The target is a sugar fermentation stimulation protein homolog, and the binder is a nanobody. The site is a patch where two helices meet several strands and their connecting loops. Both the structures and the binding effects described here are model predictions, so experiments could tell a different story.

Target sequence: MIFNYDIRFGSFIKRPNRFIAHIDLDGQEIISHVPNTGRMHELLIPGTCVLLSYHPSEKRKTKYELRMVKKNDKWFSIDSQLPNALAYEAISKGVIEELKGYTEIKREVKYQNSRFDLQLSGDNQLCFVEVKGVTLEKEGWSYFPDAPTERGRKHIDELIHAVRSGYRAVLLFIVQFEQAKGFSPNKVTDPAFAAKLKEAIEAGVEVLSYGCMITPEEIKVVDKIPIIV

Starting nanobody: QVQLQESGGGLVQAGGSLRLSCTTSGFTLSTYALSWFRQAPGEEREFVGRIEANGDITRYADSVKGRFTISRDNAKNTFYLQMNSLKTEDTAVYYCAAIDAGELTSYWGQGTQVTVSS

The two are predicted to dock like this:
Amino acid sequence: MIFNYDIRFGSFIKRPNRFIAHIDLDGQEIISHVPNTGRMHELLIPGTCVLLSYHPSEKRKTKYELRMVKKNDKWFSIDSQLPNALAYEAISKGVIEELKGYTEIKREVKYQNSRFDLQLSGDNQLCFVEVKGVTLEKEGWSYFPDAPTERGRKHIDELIHAVRSGYRAVLLFIVQFEQAKGFSPNKVTDPAFAAKLKEAIEAGVEVLSYGCMITPEEIKVVDKIPIIV
Amino acid sequence: QVQLQESGGGLVQAGGSLRLSCTTSGFTLSTYALSWFRQAPGEEREFVGRIEANGDITRYADSVKGRFTISRDNAKNTFYLQMNSLKTEDTAVYYCAAIDAGELTSYWGQGTQVTVSS
């Protein structure tokens, strides 16, 4: 996925709430929208280098969007909406080996009382996919979630239900930073999520994790990441 | 009318083998993804394995990998679960299933009992 943004580089000052960040842009304090409600305490540290997109034609107060945060000389994409589009692109291009062989991809699908991010189909094969973006990094390892997530646990229950109804179901983690060594559930922050993920695997839900190549101008899914549950 | 019927269940000693059959009618076997599930008393139904409609791609639950093998015989409208190195925890009712992706409908057999004694 290639971006055509009007890019600005700034320095993070503070985050007064989950929607807003204050950024030092060339000696001026500006207000930016934050497209991620996660805590991101390990990324949003005063003085940290950030990448903004500038949208001067909009009438709203926040003409800037926070796109990336730099940590240990790596860009972290923090847009929580982007993982779904990245997964769609990666599956369409055959980047995700385990999800090859389908001829149609539908986004935002309903199945009974459930909603999944993707449905893959073709030749009487059907697969439901739920996508989660991952920004939490500790010593090169990736973790999900960064805060307790009841909604994340409910999505796993829906995948389990789909498997028990005879369908293929996949939980796909998109790691929004480069060169992650592996992925694990965050047992310290959300032990119930970790337990639910293990239950899902035992029920037949497939769990996949893929990393990205990230520059200021481009993000794409590239490599499978090992999972330790 | 789509029909699936399991057979080949029974009592077997731990370490033994069984082969389950799923005989099908009312559809072309080669055009469907075909799965085995199992359900132990008081437990939820769990996935055992699947063979995809296109090619011979198979997937198995971790608990059965290396011990169980799915195959099909399109000429006989039958697919199989070969179960080797059976354990007492493999005791369950085993179900075969096929899905119709176009109608979002799954078809199930009635089940066959497998009992593994120590």

Residues are numbered sequentially along each chain, not by an antibody scheme. At the start, the nanobody's CDR3 loop lies against target Asn124, Leu126 and Ser165 through Tyr167. CDR1 also meets Asn124, CDR2 reaches Asp123, Arg168 and Glu206, and the framework covers the helix around Val163 and Arg164. Each round edits the current lead, initially this nanobody, and is compared with it.

What does p.Ser35Thr + p.Ala101Ile do? It ranks far lower. Binder Ser35 only grazes target Gly166, while Ala101 rests against target Asn124 and Leu126. The variant has no reliable modelled placement, so its contacts are unknown. Both edits add branched bulk, which suggests crowding, but either could be responsible.

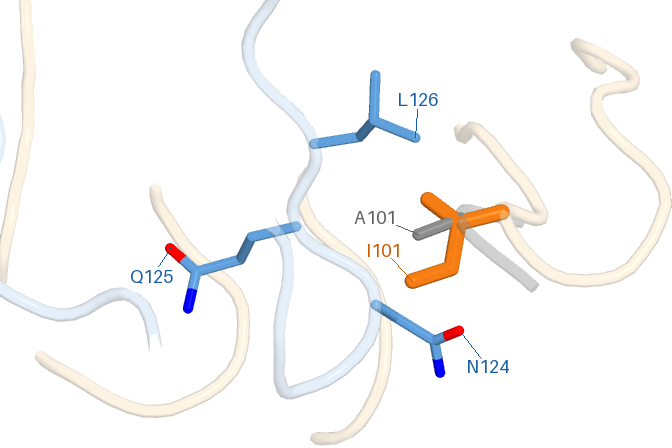
The p.Ala101Ile edit beside target Asn124, Gln125 and Leu126, with the old side chain gray, the new one orange and target residues blue. Only one of the repeated predictions is pictured each time, with dashes for its possible hydrogen bonds; only those that persist from model to model count as bonds in the text.

How does p.Ala101Ser + p.Leu104Gln fare? The calculation strongly disfavors it. Both original residues touch target Leu126, and Leu104 also hydrogen bonds through its backbone to target Tyr167. No convincing bound arrangement emerges for the variant. Polar side chains may be poor partners for that leucine, since burying them costs their interactions with water.

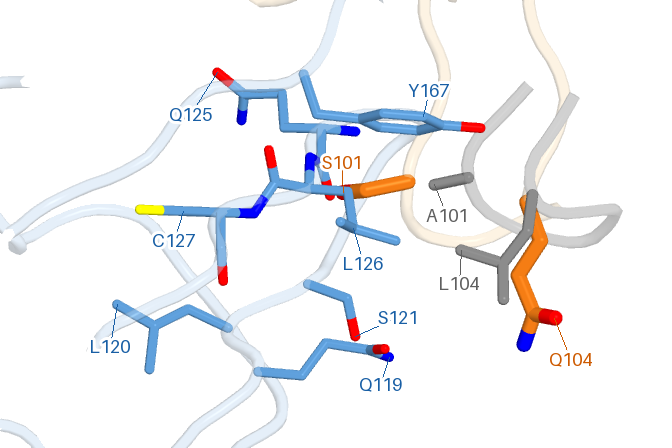
The p.Ala101Ser + p.Leu104Gln variant laid onto the earlier pose, near target residues including Leu126 and Tyr167.

What happens with p.Ile99Val? Predicted affinity increases, and this becomes the current lead. Isoleucine at this CDR3 position contacts target Gly166 and Tyr167, while valine, one carbon smaller, keeps the tyrosine contact. Elsewhere, binder Leu104 picks up target Tyr111, and binder Arg59 stops leaning on target Arg168. The smaller hydrophobic residue may let the loop settle more comfortably.

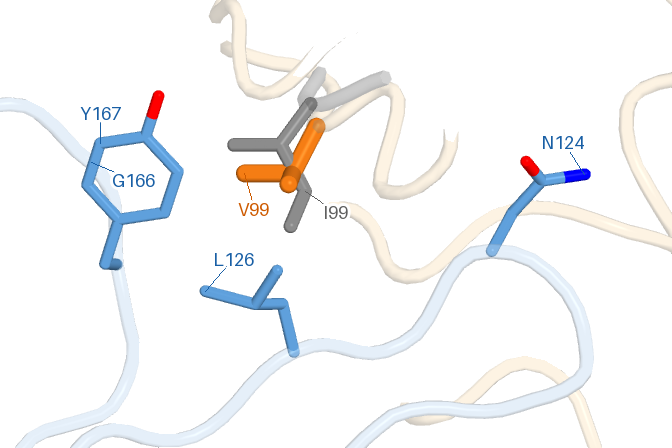
The p.Ile99Val edit with target Asn124, Leu126, Gly166 and Tyr167.

Where does p.Asn54Lys + p.Thr105Phe land? It comes out far behind in the prediction. In the current lead, Asn54 of CDR2 brushes target Asp123 and Gln125, and the backbone of Thr105 in CDR3 hydrogen bonds to target Tyr167. Lysine could in principle pair with the aspartate, but the variant cannot be placed with confidence. One possibility is that the bulky phenylalanine disturbs CDR3.

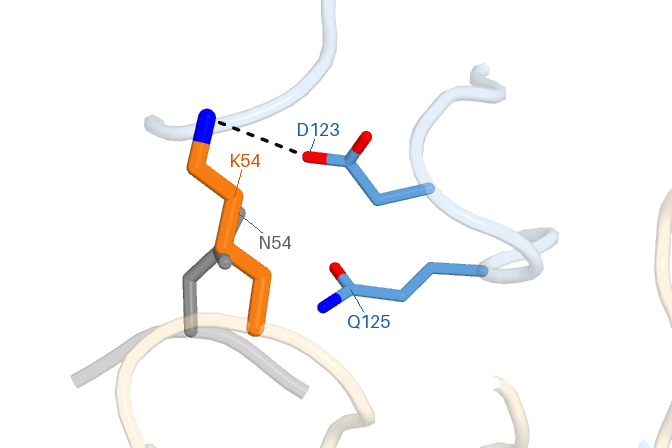
The p.Asn54Lys edit with target Asp123 and Gln125.

What is the effect of p.Leu29Val + p.Gly102Glu? The pair is predicted to stabilize the complex, and both edits carry forward. Leu29 in CDR1 has no consistent target contact, whereas valine sits against target Asn124. In CDR3, Gly102 skims that same asparagine, and glutamate finds no lasting partner. The valine contact is a plausible source of the gain, although this round alone cannot separate the edits.

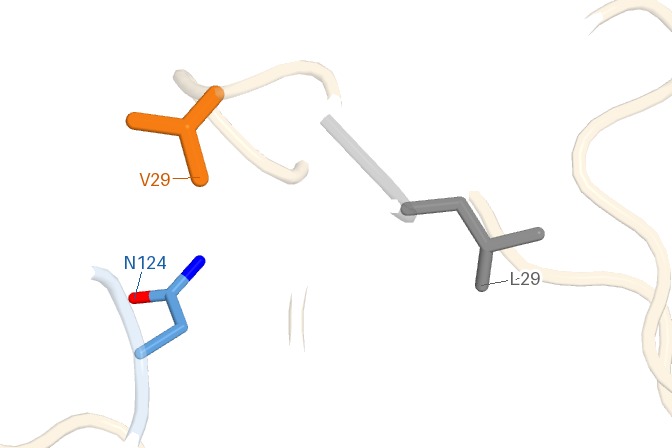
The p.Leu29Val edit near target Asn124, with the old binder laid onto the new pose.

What about p.Val29Leu on its own? It ranks lower, so the current lead keeps valine. Restoring leucine removes the contact with target Asn124. Because binder Glu102 stays in place, the comparison isolates position 29, and in this particular sequence the calculation prefers valine.

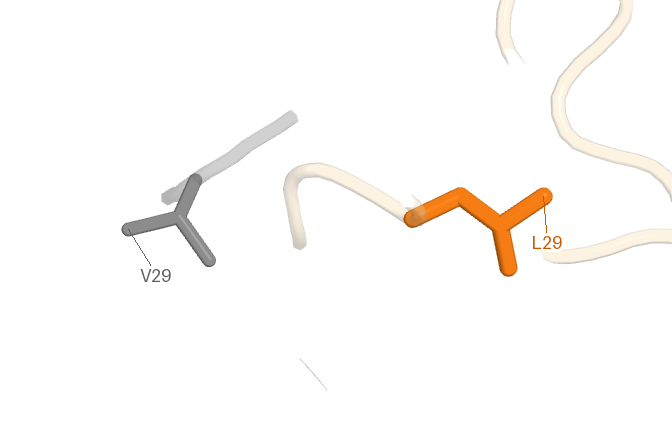
The p.Val29Leu edit, with the old binder laid onto the new pose and no target residue close enough to draw.

How does the complex respond to p.Asn54Gly + p.Ser106Asp? Predicted affinity decreases sharply. Binder Asn54 makes only glancing contact with target Gly101 and Gln125, while Ser106 in CDR3 hydrogen bonds to the backbone of target Ser165. The variant yields no trustworthy pose. Aspartate adds a charge and cannot donate a hydrogen bond as serine can, and glycine may loosen CDR2, so either edit could contribute.

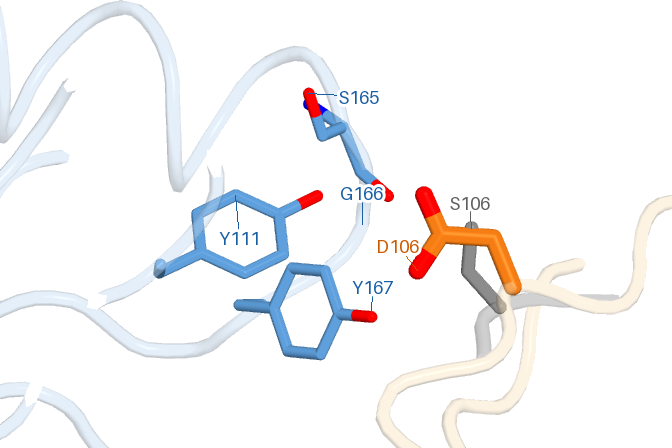
The p.Ser106Asp edit laid onto the earlier pose, with target Tyr111, Ser165, Gly166 and Tyr167.

What comes of p.Arg59Lys + p.Val99Ile? It is disfavored by the calculation. Arg59 in CDR2 forms a salt bridge with target Glu206, despite lying near the like-charged target Arg168. Lysine still touches the glutamate but loses the bridge. Binder Ile99 contacts target Gln125, Gly166 and Tyr167, and both it and Ala101 gain backbone hydrogen bonds to target Asn124. Framework Glu44 also gains a salt bridge with target Arg164. These additions do not explain the lower rank; the lost bridge or a poorer fit of isoleucine may outweigh them.

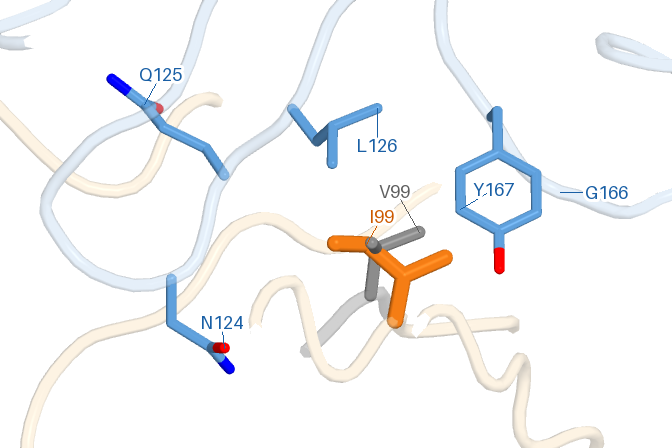
The p.Val99Ile edit among target Asn124, Gln125, Leu126, Gly166 and Tyr167.

What does the calculation make of p.Gly55Thr? The ranking is essentially unchanged, and the edit is not kept. Neither glycine nor threonine at this CDR2 position holds a steady contact with the target, which fits a neutral result.

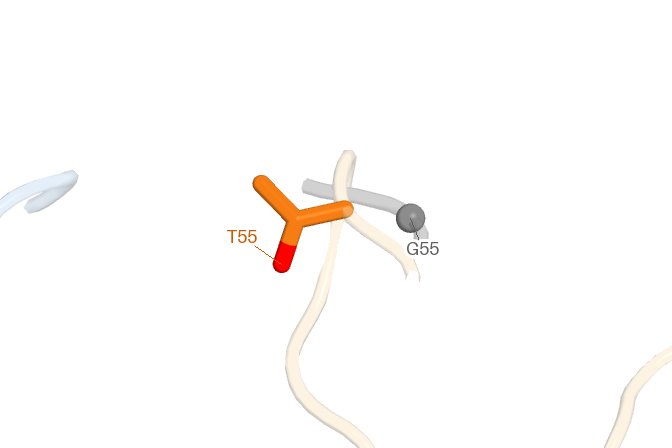
The p.Gly55Thr edit, with no target residue near enough to show.

How does p.Leu104Tyr + p.Thr105Phe compare? It is predicted to destabilize the complex severely. Both original CDR3 residues hydrogen bond through their backbones to target Tyr167, and Leu104 nestles against target Leu126. The variant has no dependable placement. Two aromatic rings may be more than this stretch can accommodate while keeping its backbone aligned. Phe105 has now appeared in two poorly ranked variants, though never alone.

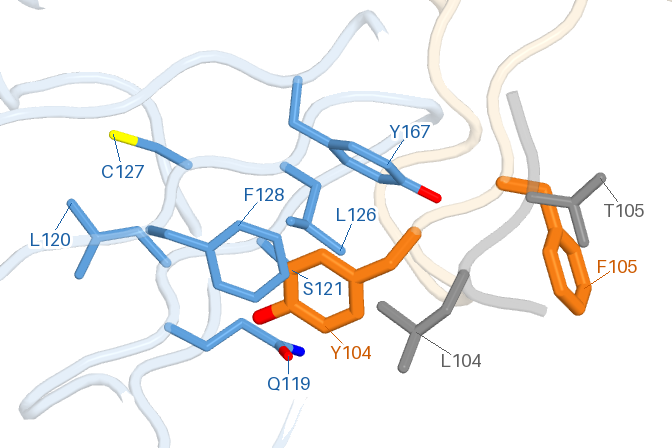
The p.Leu104Tyr + p.Thr105Phe variant laid onto the earlier pose, near target residues including Leu126, Phe128 and Tyr167.

What follows from p.Arg50Phe + p.Arg59Asp? The variant ranks much lower. Both CDR2 arginines lie near target Arg168, so replacing them might seem to relieve repulsion. However, Arg50 also rests against that residue, and Arg59 bridges to target Glu206, which aspartate would tend to repel. With no confident model of the variant, these remain possible explanations.

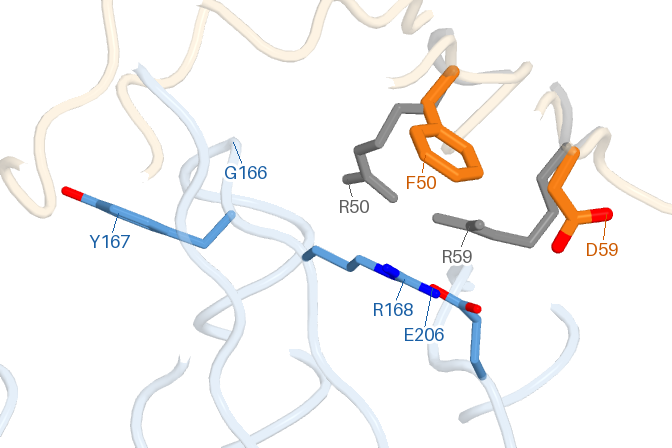
The p.Arg50Phe + p.Arg59Asp variant laid onto the earlier pose, with target Gly166, Tyr167, Arg168 and Glu206.

What happens with p.Val29Leu + p.Gly55Thr? It comes out ahead in the prediction and becomes the current lead. Binder Leu29 gives up valine's contact with target Asn124, and Thr55 just reaches target Gln125. More changes elsewhere: binder Thr31 gains a backbone hydrogen bond to target Asn124, while Phe37 touches target Arg164 and Glu44 forms a salt bridge with it. Binder Arg59 loses its contact and salt bridge with target Glu206, and Trp108 leaves target Gly166.

Separately, these edits rank lower and about level, so the benefit depends on the combination. The local contacts do not explain why, though a small shift of the whole nanobody might.

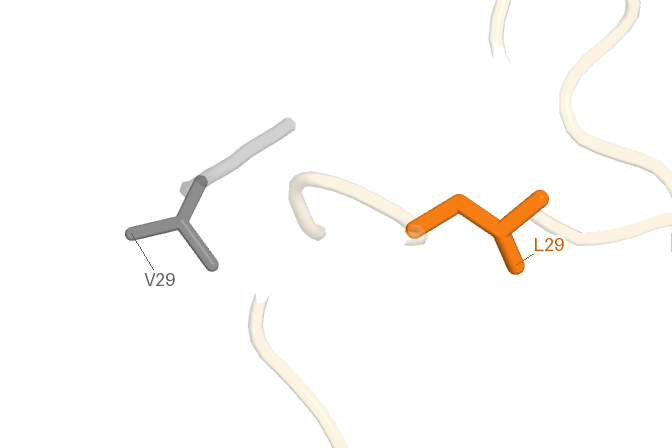
The p.Val29Leu edit, with the old binder overlaid on the new pose and no target residue within drawing distance.

Where does p.Ala53Gln + p.Glu102Asp leave things? It is heavily disfavored by the calculation. Ala53 in CDR2 sits against target Asn124 and makes a backbone hydrogen bond to Gln125, while the backbone of binder Glu102 now bonds to Asn124. The variant cannot be positioned reliably. Glutamine may crowd the target loop, or aspartate may alter the shape of CDR3.

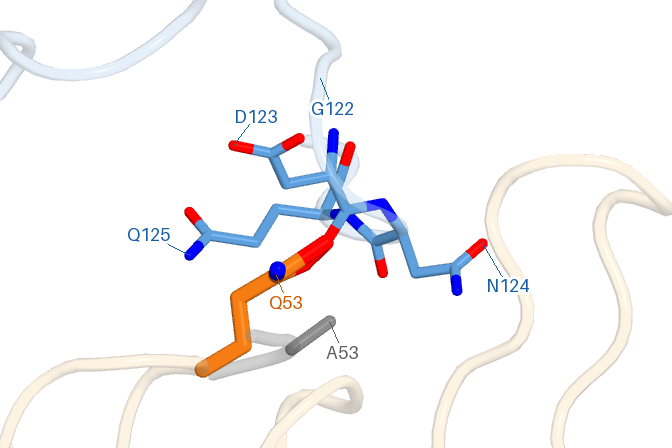
The p.Ala53Gln edit beside target Gly122, Asp123, Asn124 and Gln125.

What does p.Ala101Leu do? Predicted affinity falls steeply. Binder Ala101 fits against target Asn124, Gln125 and Leu126, with a backbone hydrogen bond to Asn124, whereas the leucine variant has no credible bound pose. Here a single edit is responsible. Since leucine is also hydrophobic, the likeliest reason is lack of room.

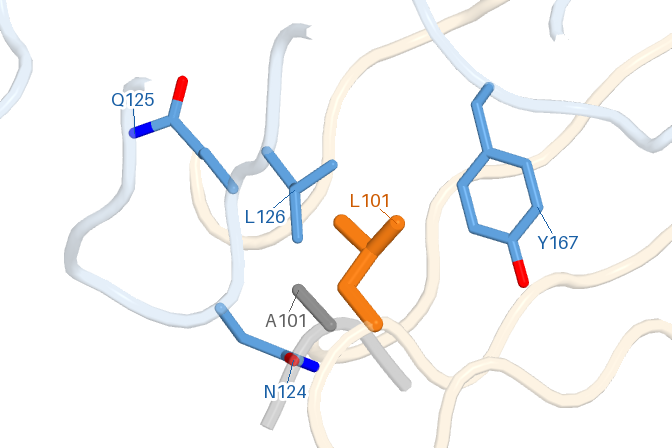
The p.Ala101Leu edit with target Asn124, Gln125, Leu126 and Tyr167.

The best design overall comes from the p.Val29Leu + p.Gly55Thr round. It ranks far higher than the start and has a confidently predicted interface. With position 29 back to leucine, its net edits are p.Gly55Thr + p.Ile99Val + p.Gly102Glu.

Final nanobody: QVQLQESGGGLVQAGGSLRLSCTTSGFTLSTYALSWFRQAPGEEREFVGRIEANTDITRYADSVKGRFTISRDNAKNTFYLQMNSLKTEDTAVYYCAAVDAEELTSYWGQGTQVTVSS

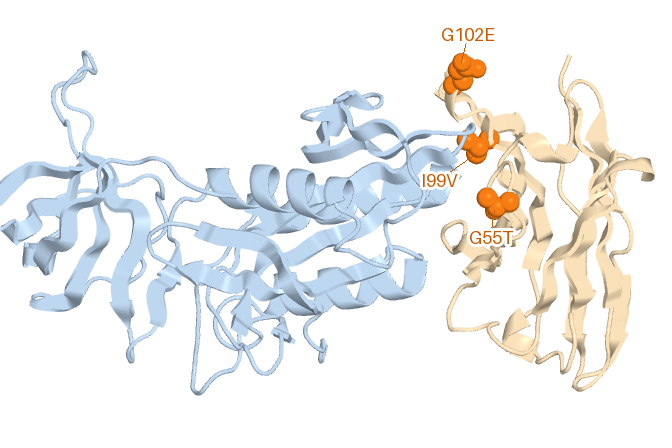
The whole final complex, with the target pale blue, the binder pale orange and side chains that differ from the start as orange spheres.

The predictions favor a compact CDR3 that fits closely against target Asn124 through Leu126 and Ser165 through Tyr167. On the binder, that means valine over isoleucine at 99 and a small alanine at 101. The best design also keeps Leu104 and Thr105, whose backbones bond to target Tyr167, and a small hydrogen bond donor, Ser106, facing target Ser165. Binder Glu102 bonds through its backbone, so the value of its charge is unclear.

Around that core, the binder's aromatic Phe37, Phe47 and Trp108 cover the helical edge of the site, and Glu44 and Arg45 hold target Arg164, although none of these is varied. In CDR2, the favored designs keep a small Ala53, a polar Asn54 and arginines at 50 and 59. Positions 29 and 55 are best judged together, with leucine plus threonine ranking highest.

The clearest thing the predictions discourage is extra bulk at binder position 101. Paired edits also suggest caution with polar residues facing target Leu126, aromatic rings at binder 104 and 105, a larger residue at 53, and negative charge at 59 or 106.